# Single substitutions in a minibinder against a PaREP1 family protein

Target, a PaREP1 family protein from Sulfolobaceae: MSLSLQPSGMKTLTEIEFADFYFDKAEKEEDLREKAEMLYEVVNLGLKALAEYFGFEEGSRSEIALRLSDILGEWVEDAWNLALSLHYYIYVEGIVDEEYINEAEKRVEEFIKNVKEAIYD

Starting minibinder, 70 residues: MSEEKRRALAALDEIEEPLREAQLRIEEQLEEGEENGPGSVDSEGLAAALKENTELLMEVYAAKRAVRNA

Co-folded model of the target and the binder:
């Protein structure tokens, strides 16, 4: 009987675990400005996992998101566009929009599920 | 019926393309503002434009999904 290898040594799987962890923290965050930045970081981690898995590690995050969208679908670009708006509009400029953040939370949760499906089958 | 879906998706693609181009341009300007420091660009205006453009793209993608699934 041979022992199954654990995927624990893969960099991609570690990033997915971190994305899950930070999403759980974001769900509990009461400071909406900080919550938006946490959601942005979750998408950063998921995009990084996709980039590493599919071998698209060159260029800006926006360029990587566009290339991944061409093979995986617009849900990649949709999530990245949302993440950038959370970072610049809400976190950097401090213009808090609770309804937008609540919608973003749902979309980021969906993004994580899609990342896992793309990598794990 | 199928031809109607194809025409609808093509029309949505035509709306999407300039929005994607605008998205990249706004992102580029925001990045330049970060590199060049406060006051180098209208960061609040660019961030608001980014959010508005993002919302429009989300509507386009939702419309495309609705057409595909109809």
């Amino acid at each position: 009987m041979s022992l199954s290898l654990q995927p624990s040594g893969m960099k991609t799987l570690t990033e997915i675990e971190f994305a899950d962890f930070y999403f759980d923290k974001a769900e509990k965050e009461e400071d909406l400005r900080e919550k938006a930045e946490m959601l942005y970081e979750v998408v950063n981690l998921g995009l990084k996992a996709l980039a590493e898995y599919f071998g698209f590690e060159e260029g800006s995050r926006s360029e990587i998101a566009l290339r991944l969208s061409d093979i995986l679908g617009e849900w990649v670009e949709d999530a990245w566009n949302l993440a950038l708006s959370l970072h610049y509009y809400i976190y950097v400029e401090g213009i808090v929009d609770e309804e937008y953040i609540n919608e973003a939370e749902k979309r980021v949760e969906e993004f994580i599920k899609n990342v896992k499906e793309a990598i794990y089958d | 019926m199928s031809e109607e879906k194809r025409r609808a998706l093509a029309a949505l693609d035509e709306i999407e393309e300039p929005l994607r181009e605008a998205q990249l341009r706004i992102e580029e300007q925001l990045e330049e503002g970060e590199e060049n420091g406060p006051g180098s660009v209208d960061s609040e205006g660019l961030a608001a434009a980014l959010k508005e453009n993002t919302e429009l793209l989300m509507e386009v993608y939702a419309a495309k999904r609705a057409v595909r699934n109809a």

The site was a largely helical face of the target. Tyr88, Tyr89 and Ile95 formed a hydrophobic patch at one end, Asn81, Leu84 and Ser85 lay in the middle, and Glu74, Glu77 and Asp78 formed an acidic patch at the other end. The binder covered this face with two helices.

All structures and binding changes described here were predicted computationally, not observed in experiments. Each design introduced one substitution into the parent sequence, meaning the best sequence up to that point.

## 1. E34V

Glu34, in binder helix 1, lay against target Tyr88 and was hydrogen-bonded to it. According to the structural model, E34V greatly decreased binding, and it was discarded. The variant could not be placed reliably on the target. Valine is short, cannot make the hydrogen bond and is less suited to a helix, any of which may have contributed.

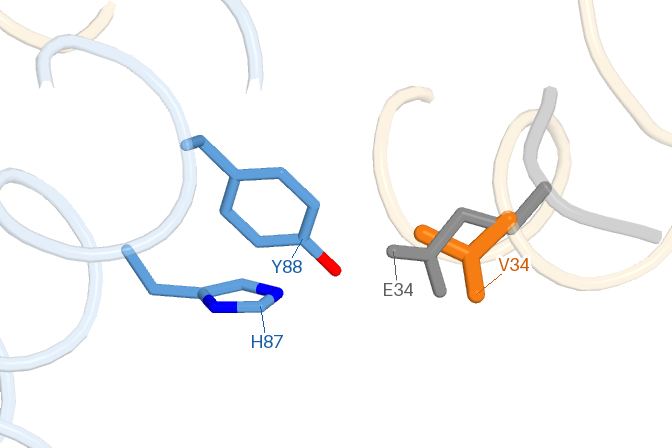
E34V overlaid on the parent pose beside target His87 and Tyr88, with the old side chain gray, the new one orange and target residues blue. Dashes in these pictures mark polar contacts in a single prediction; the discussion ignores those that don't recur across predictions.

## 2. T54A

Thr54, in binder helix 2, rested on target Asn81 and Ser85. For predicted binding, T54A was harmful, and threonine was retained. Ala54 touched only Asn81, and target Ser85 exchanged its contact with binder Leu50 for one with Lys51. The smaller side chain may have loosened the central packing in this parent sequence.

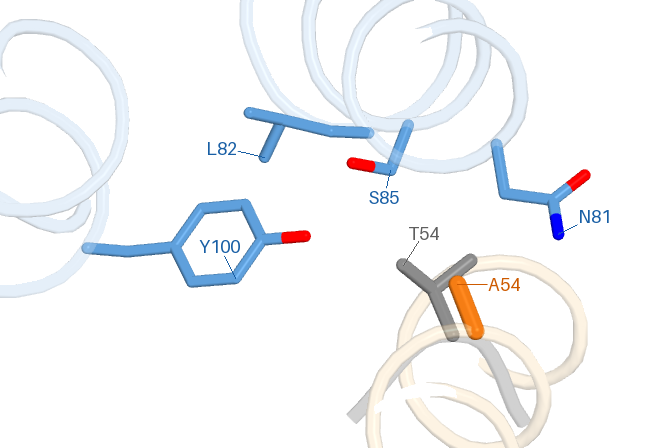
T54A with target Asn81, Leu82, Ser85 and Tyr100.

## 3. L50Y

Leu50, in binder helix 2, sat among target Leu84, Ser85 and Tyr88. Once L50Y was introduced, the design became a far weaker binder in the model, and it was set aside. No dependable binding pose emerged. The tyrosine ring was probably too large for the space that leucine occupied.

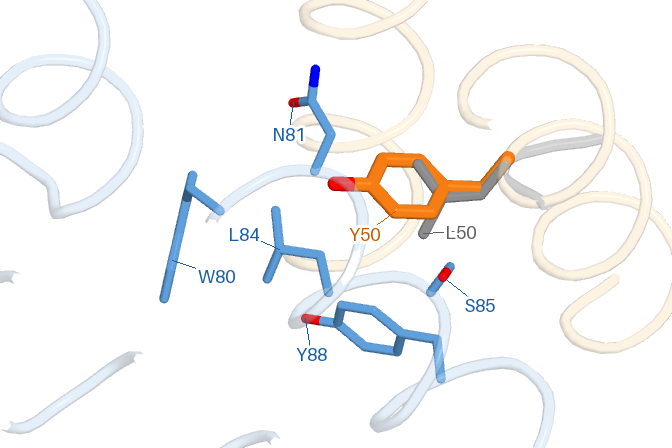
L50Y overlaid on the parent pose, with target Trp80, Asn81, Leu84, Ser85 and Tyr88.

## 4. L50A

L50A shortened the same binder leucine, which contacted target Leu84, Ser85 and Tyr88. According to the prediction, it made the binder much worse at holding the target, so Leu50 stayed. The placement was again uncertain. With both a larger and a smaller residue disfavored, this position appeared to need a closely fitted hydrophobic side chain.

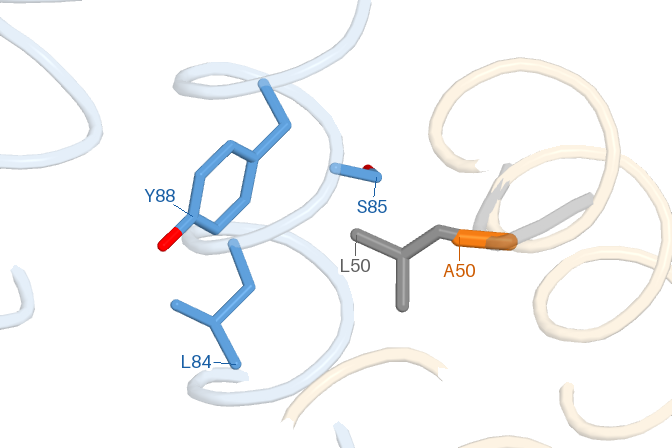
L50A overlaid on the parent pose, with target Leu84, Ser85 and Tyr88.

## 5. Y61K

Tyr61, in binder helix 2, lay across target Glu74 and Asp78 and hydrogen-bonded to Glu77. With Y61K, the computed affinity stayed about where it was, and the parent sequence was kept. Lys61 formed salt bridges with Glu74 and Asp78, while binder Arg68 lost its bridge to Glu74. The new ion pairs may only have compensated for the interactions given up.

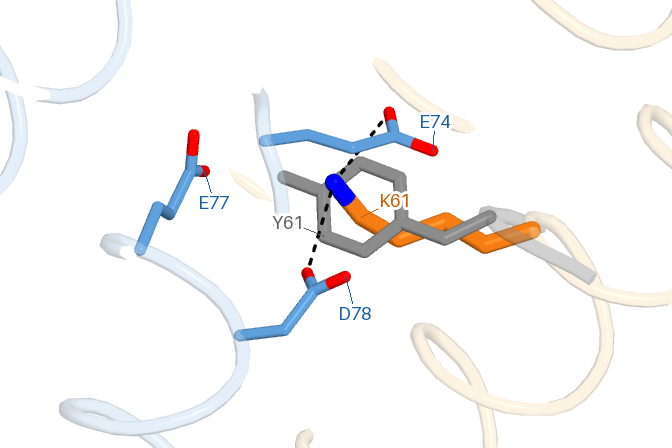
Y61K with target Glu74, Glu77 and Asp78.

## 6. L30E

Leu30, in binder helix 1, packed against target Tyr88. In the structural model, L30E sharply decreased binding, and it was not retained. The complex had no well-defined arrangement. Glutamate probably removed a nonpolar contact while placing a charge where shedding water would be costly.

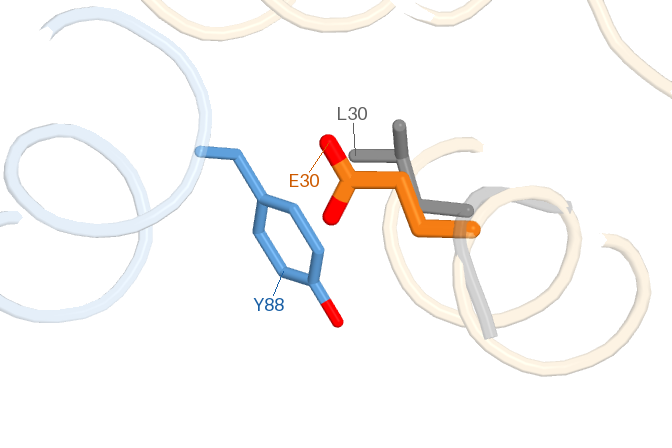
L30E overlaid on the parent pose, with target Tyr88.

## 7. A48I

Ala48, in binder helix 2, touched target Tyr89. For modelled binding, A48I was beneficial, and it entered the parent sequence. Ile48 kept the Tyr89 contact and also reached Ile95 in a target loop, although binder Ala47 lost contact with Tyr89. The larger side chain likely buried more of the hydrophobic patch.

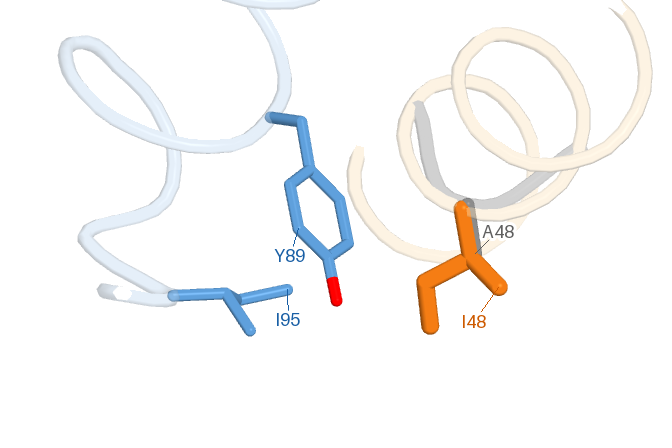
A48I with target Tyr89 and Ile95.

## 8. E28Q

Glu28, in binder helix 1, had no persistent contact with the target. Once E28Q was introduced, the binder was predicted to be neither appreciably tighter nor weaker, and glutamate was kept. Gln28 also stayed clear of the target, which probably explained why its charge mattered little.

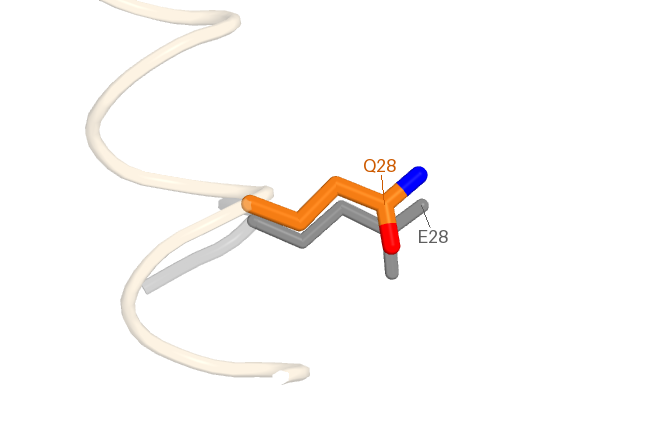
E28Q, with no target residue near enough to be drawn.

## 9. E16Q

Glu16, in binder helix 1, lacked a stable target contact in the parent sequence, though it had been near target Glu77 in the starting design. According to the prediction, E16Q made the binder better at holding the target, and it was carried forward with A48I. Gln16 hydrogen-bonded to target Glu74, which binder Lys64 now touched as well. Removing a negative charge near the acidic patch may have helped alongside these contacts.

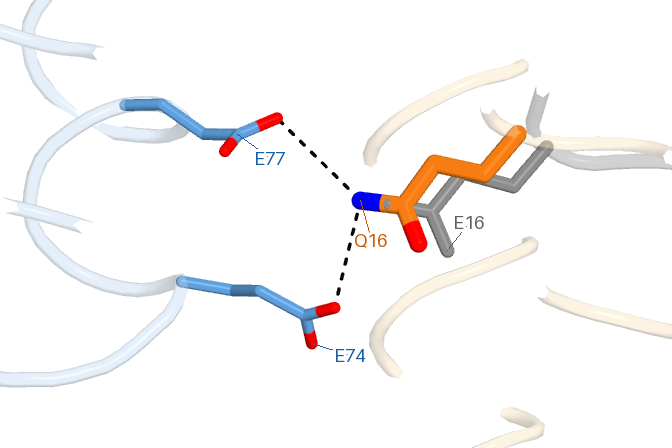
E16Q with target Glu74 and Glu77.

## 10. L57V

Leu57, in binder helix 2, only grazed target Asp78 and Asn81. With L57V, the predicted affinity fell steeply, and leucine was retained. Val57 still brushed Asn81, and the contacts did not explain so large a loss. The β-branched valine may have disturbed the helix or the binder's internal packing.

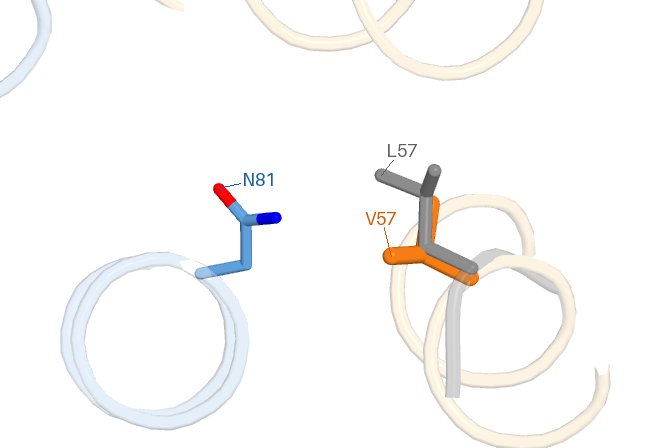
L57V with target Asn81.

## 11. Y61H

In the current parent sequence, binder Tyr61 rested on target Glu74 and Asp78 without a hydrogen bond. According to the structural model, Y61H increased binding, and it joined A48I and E16Q. His61 contacted target Glu74, Glu77 and Asp78 and hydrogen-bonded to Asp78. Binder Gln23 and Thr54 gained hydrogen bonds to target Asn81, while Gln16 lost its bond to Glu74. The smaller polar ring may have let the helices settle more favorably on the site.

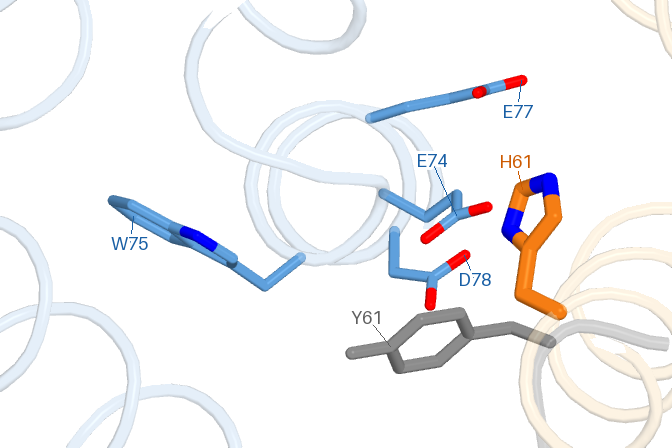
Y61H with target Glu74, Trp75, Glu77 and Asp78.

## 12. L30I

Binder Leu30, which lay against target Tyr88, was replaced by its isomer. For predicted binding, L30I was inconsequential, and it was not adopted. Ile30 preserved the Tyr88 contact. Taken with L30E, this suggested that hydrophobic character mattered more here than exact shape.

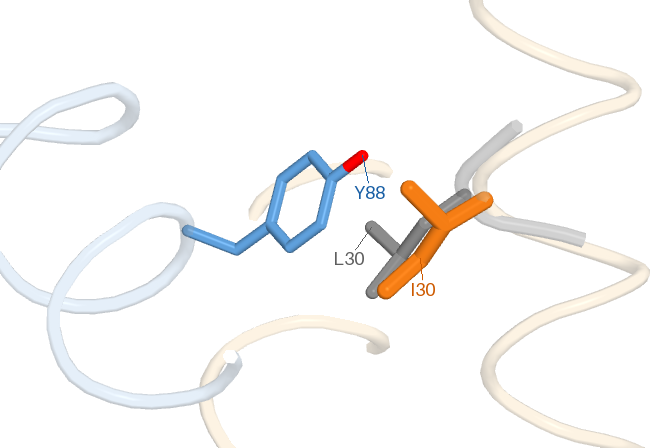
L30I with target Tyr88.

## 13. K51F

Lys51, in binder helix 2, lay along target Tyr89 and Tyr100. Once K51F was introduced, the design became a weaker binder in the model, and lysine was kept. Phe51 touched both tyrosines, but binder Ile48 lost target Ile95, Leu50 lost Ser85, and Thr54 lost its bond to the Asn81 backbone. The rigid ring probably displaced neighboring parts of the helix.

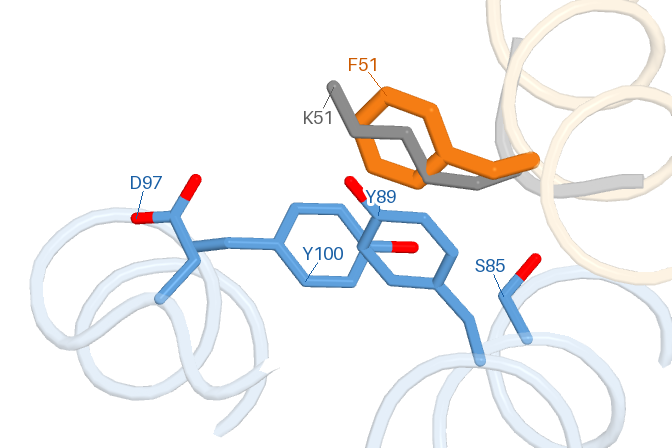
K51F with target Ser85, Tyr89, Asp97 and Tyr100.

## 14. T54A

T54A was repeated in the current parent sequence, where binder Thr54 touched target Asn81 and Leu82 and hydrogen-bonded to the Asn81 backbone. By the prediction, it made the binder essentially no better or worse at holding the target, and threonine stayed. Ala54 retained only its packing against Asn81, and binder Gln23, Leu50 and Glu55 also lost interactions. The contacts did not explain the contrast with design 2, though the intervening substitutions may have reduced the reliance on Thr54.

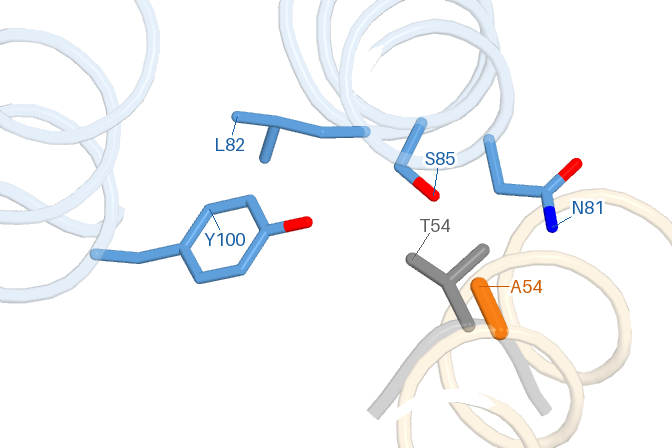
T54A with target Asn81, Leu82, Ser85 and Tyr100.

## 15. E55Q

Glu55, in binder helix 2, contacted target Tyr100. With E55Q, the computed affinity remained much as it was, and the parent sequence was unchanged. Gln55 made the same contact, which suggested that it depended on side-chain shape more than on charge.

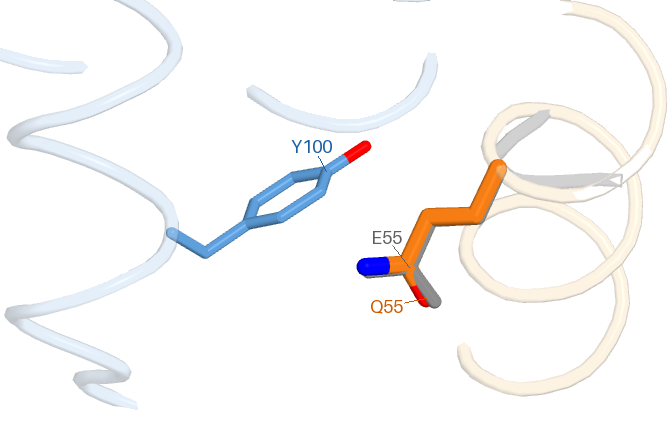
E55Q with target Tyr100.

## 16. T54V

T54V exchanged the hydroxyl of binder Thr54, which bonded to the backbone of target Asn81, for a methyl group. According to the structural model, it left binding essentially unaffected, and it was not carried forward. Val54 preserved the packing against target Asn81 and Leu82. As with alanine in design 14, the hydrogen bond appeared dispensable.

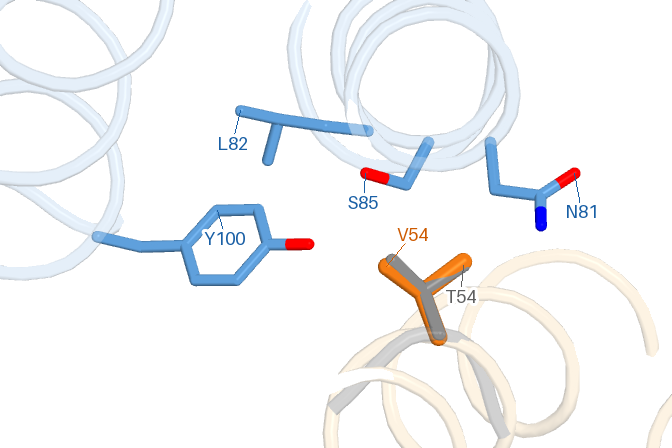
T54V with target Asn81, Leu82, Ser85 and Tyr100.

## 17. K51D

Binder Lys51 contacted target Tyr89 and Tyr100, and in the starting design it had also formed a salt bridge with Asp97. For predicted binding, K51D was severely harmful, and it was discarded. No reliable complex was obtained. Aspartate lacks the long aliphatic stem of lysine and was probably also repelled by Asp97.

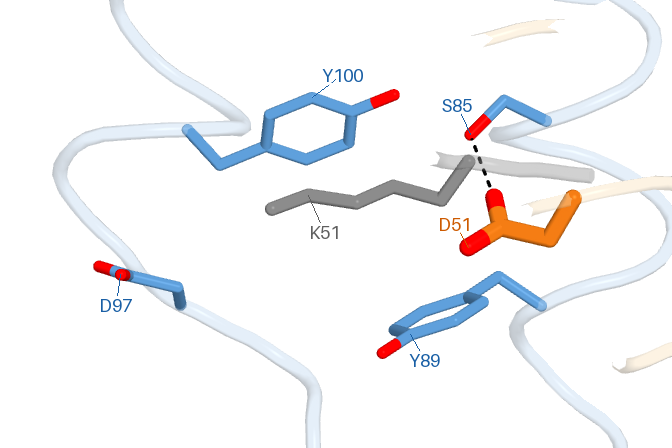
K51D overlaid on the parent pose, with target Ser85, Tyr89, Asp97 and Tyr100.

## Final design and preferences of the target

The best sequence carried E16Q, A48I and Y61H: MSEEKRRALAALDEIQEPLREAQLRIEEQLEEGEENGPGSVDSEGLAIALKENTELLMEVHAAKRAVRNA

It was predicted to bind far better than the starting design, and its interface was modelled with confidence.

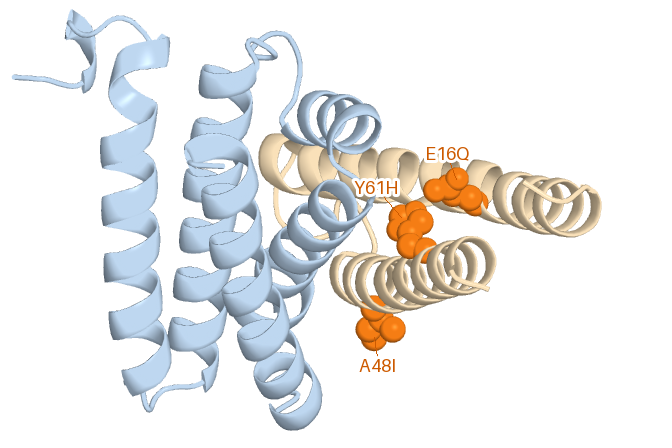
The final complex, with the target pale blue, the binder pale orange and the side chains changed by E16Q, A48I and Y61H as orange spheres.

At the hydrophobic end of the site, the predictions favored well-fitted aliphatic side chains on the binder: leucine at 50 against target Leu84 and Tyr88, leucine or isoleucine at 30 against Tyr88, and isoleucine at 48 spanning Tyr89 and Ile95. They also favored keeping binder Glu34 as a hydrogen-bond partner for target Tyr88, and the long, flexible Lys51 beside target Tyr89 and Tyr100.

At the acidic end, they favored histidine over tyrosine at binder position 61, where lysine had brought no gain, and neutral glutamine over glutamate at 16. Binder positions 28 and 55 tolerated glutamine, and 54 tolerated alanine or valine in the final sequence. The changes to avoid, by these predictions, were acidic residues at 30 or 51, aromatic rings at 50 or 51, alanine at 50, and valine at 34 or 57, even though Leu57 made little contact with the target.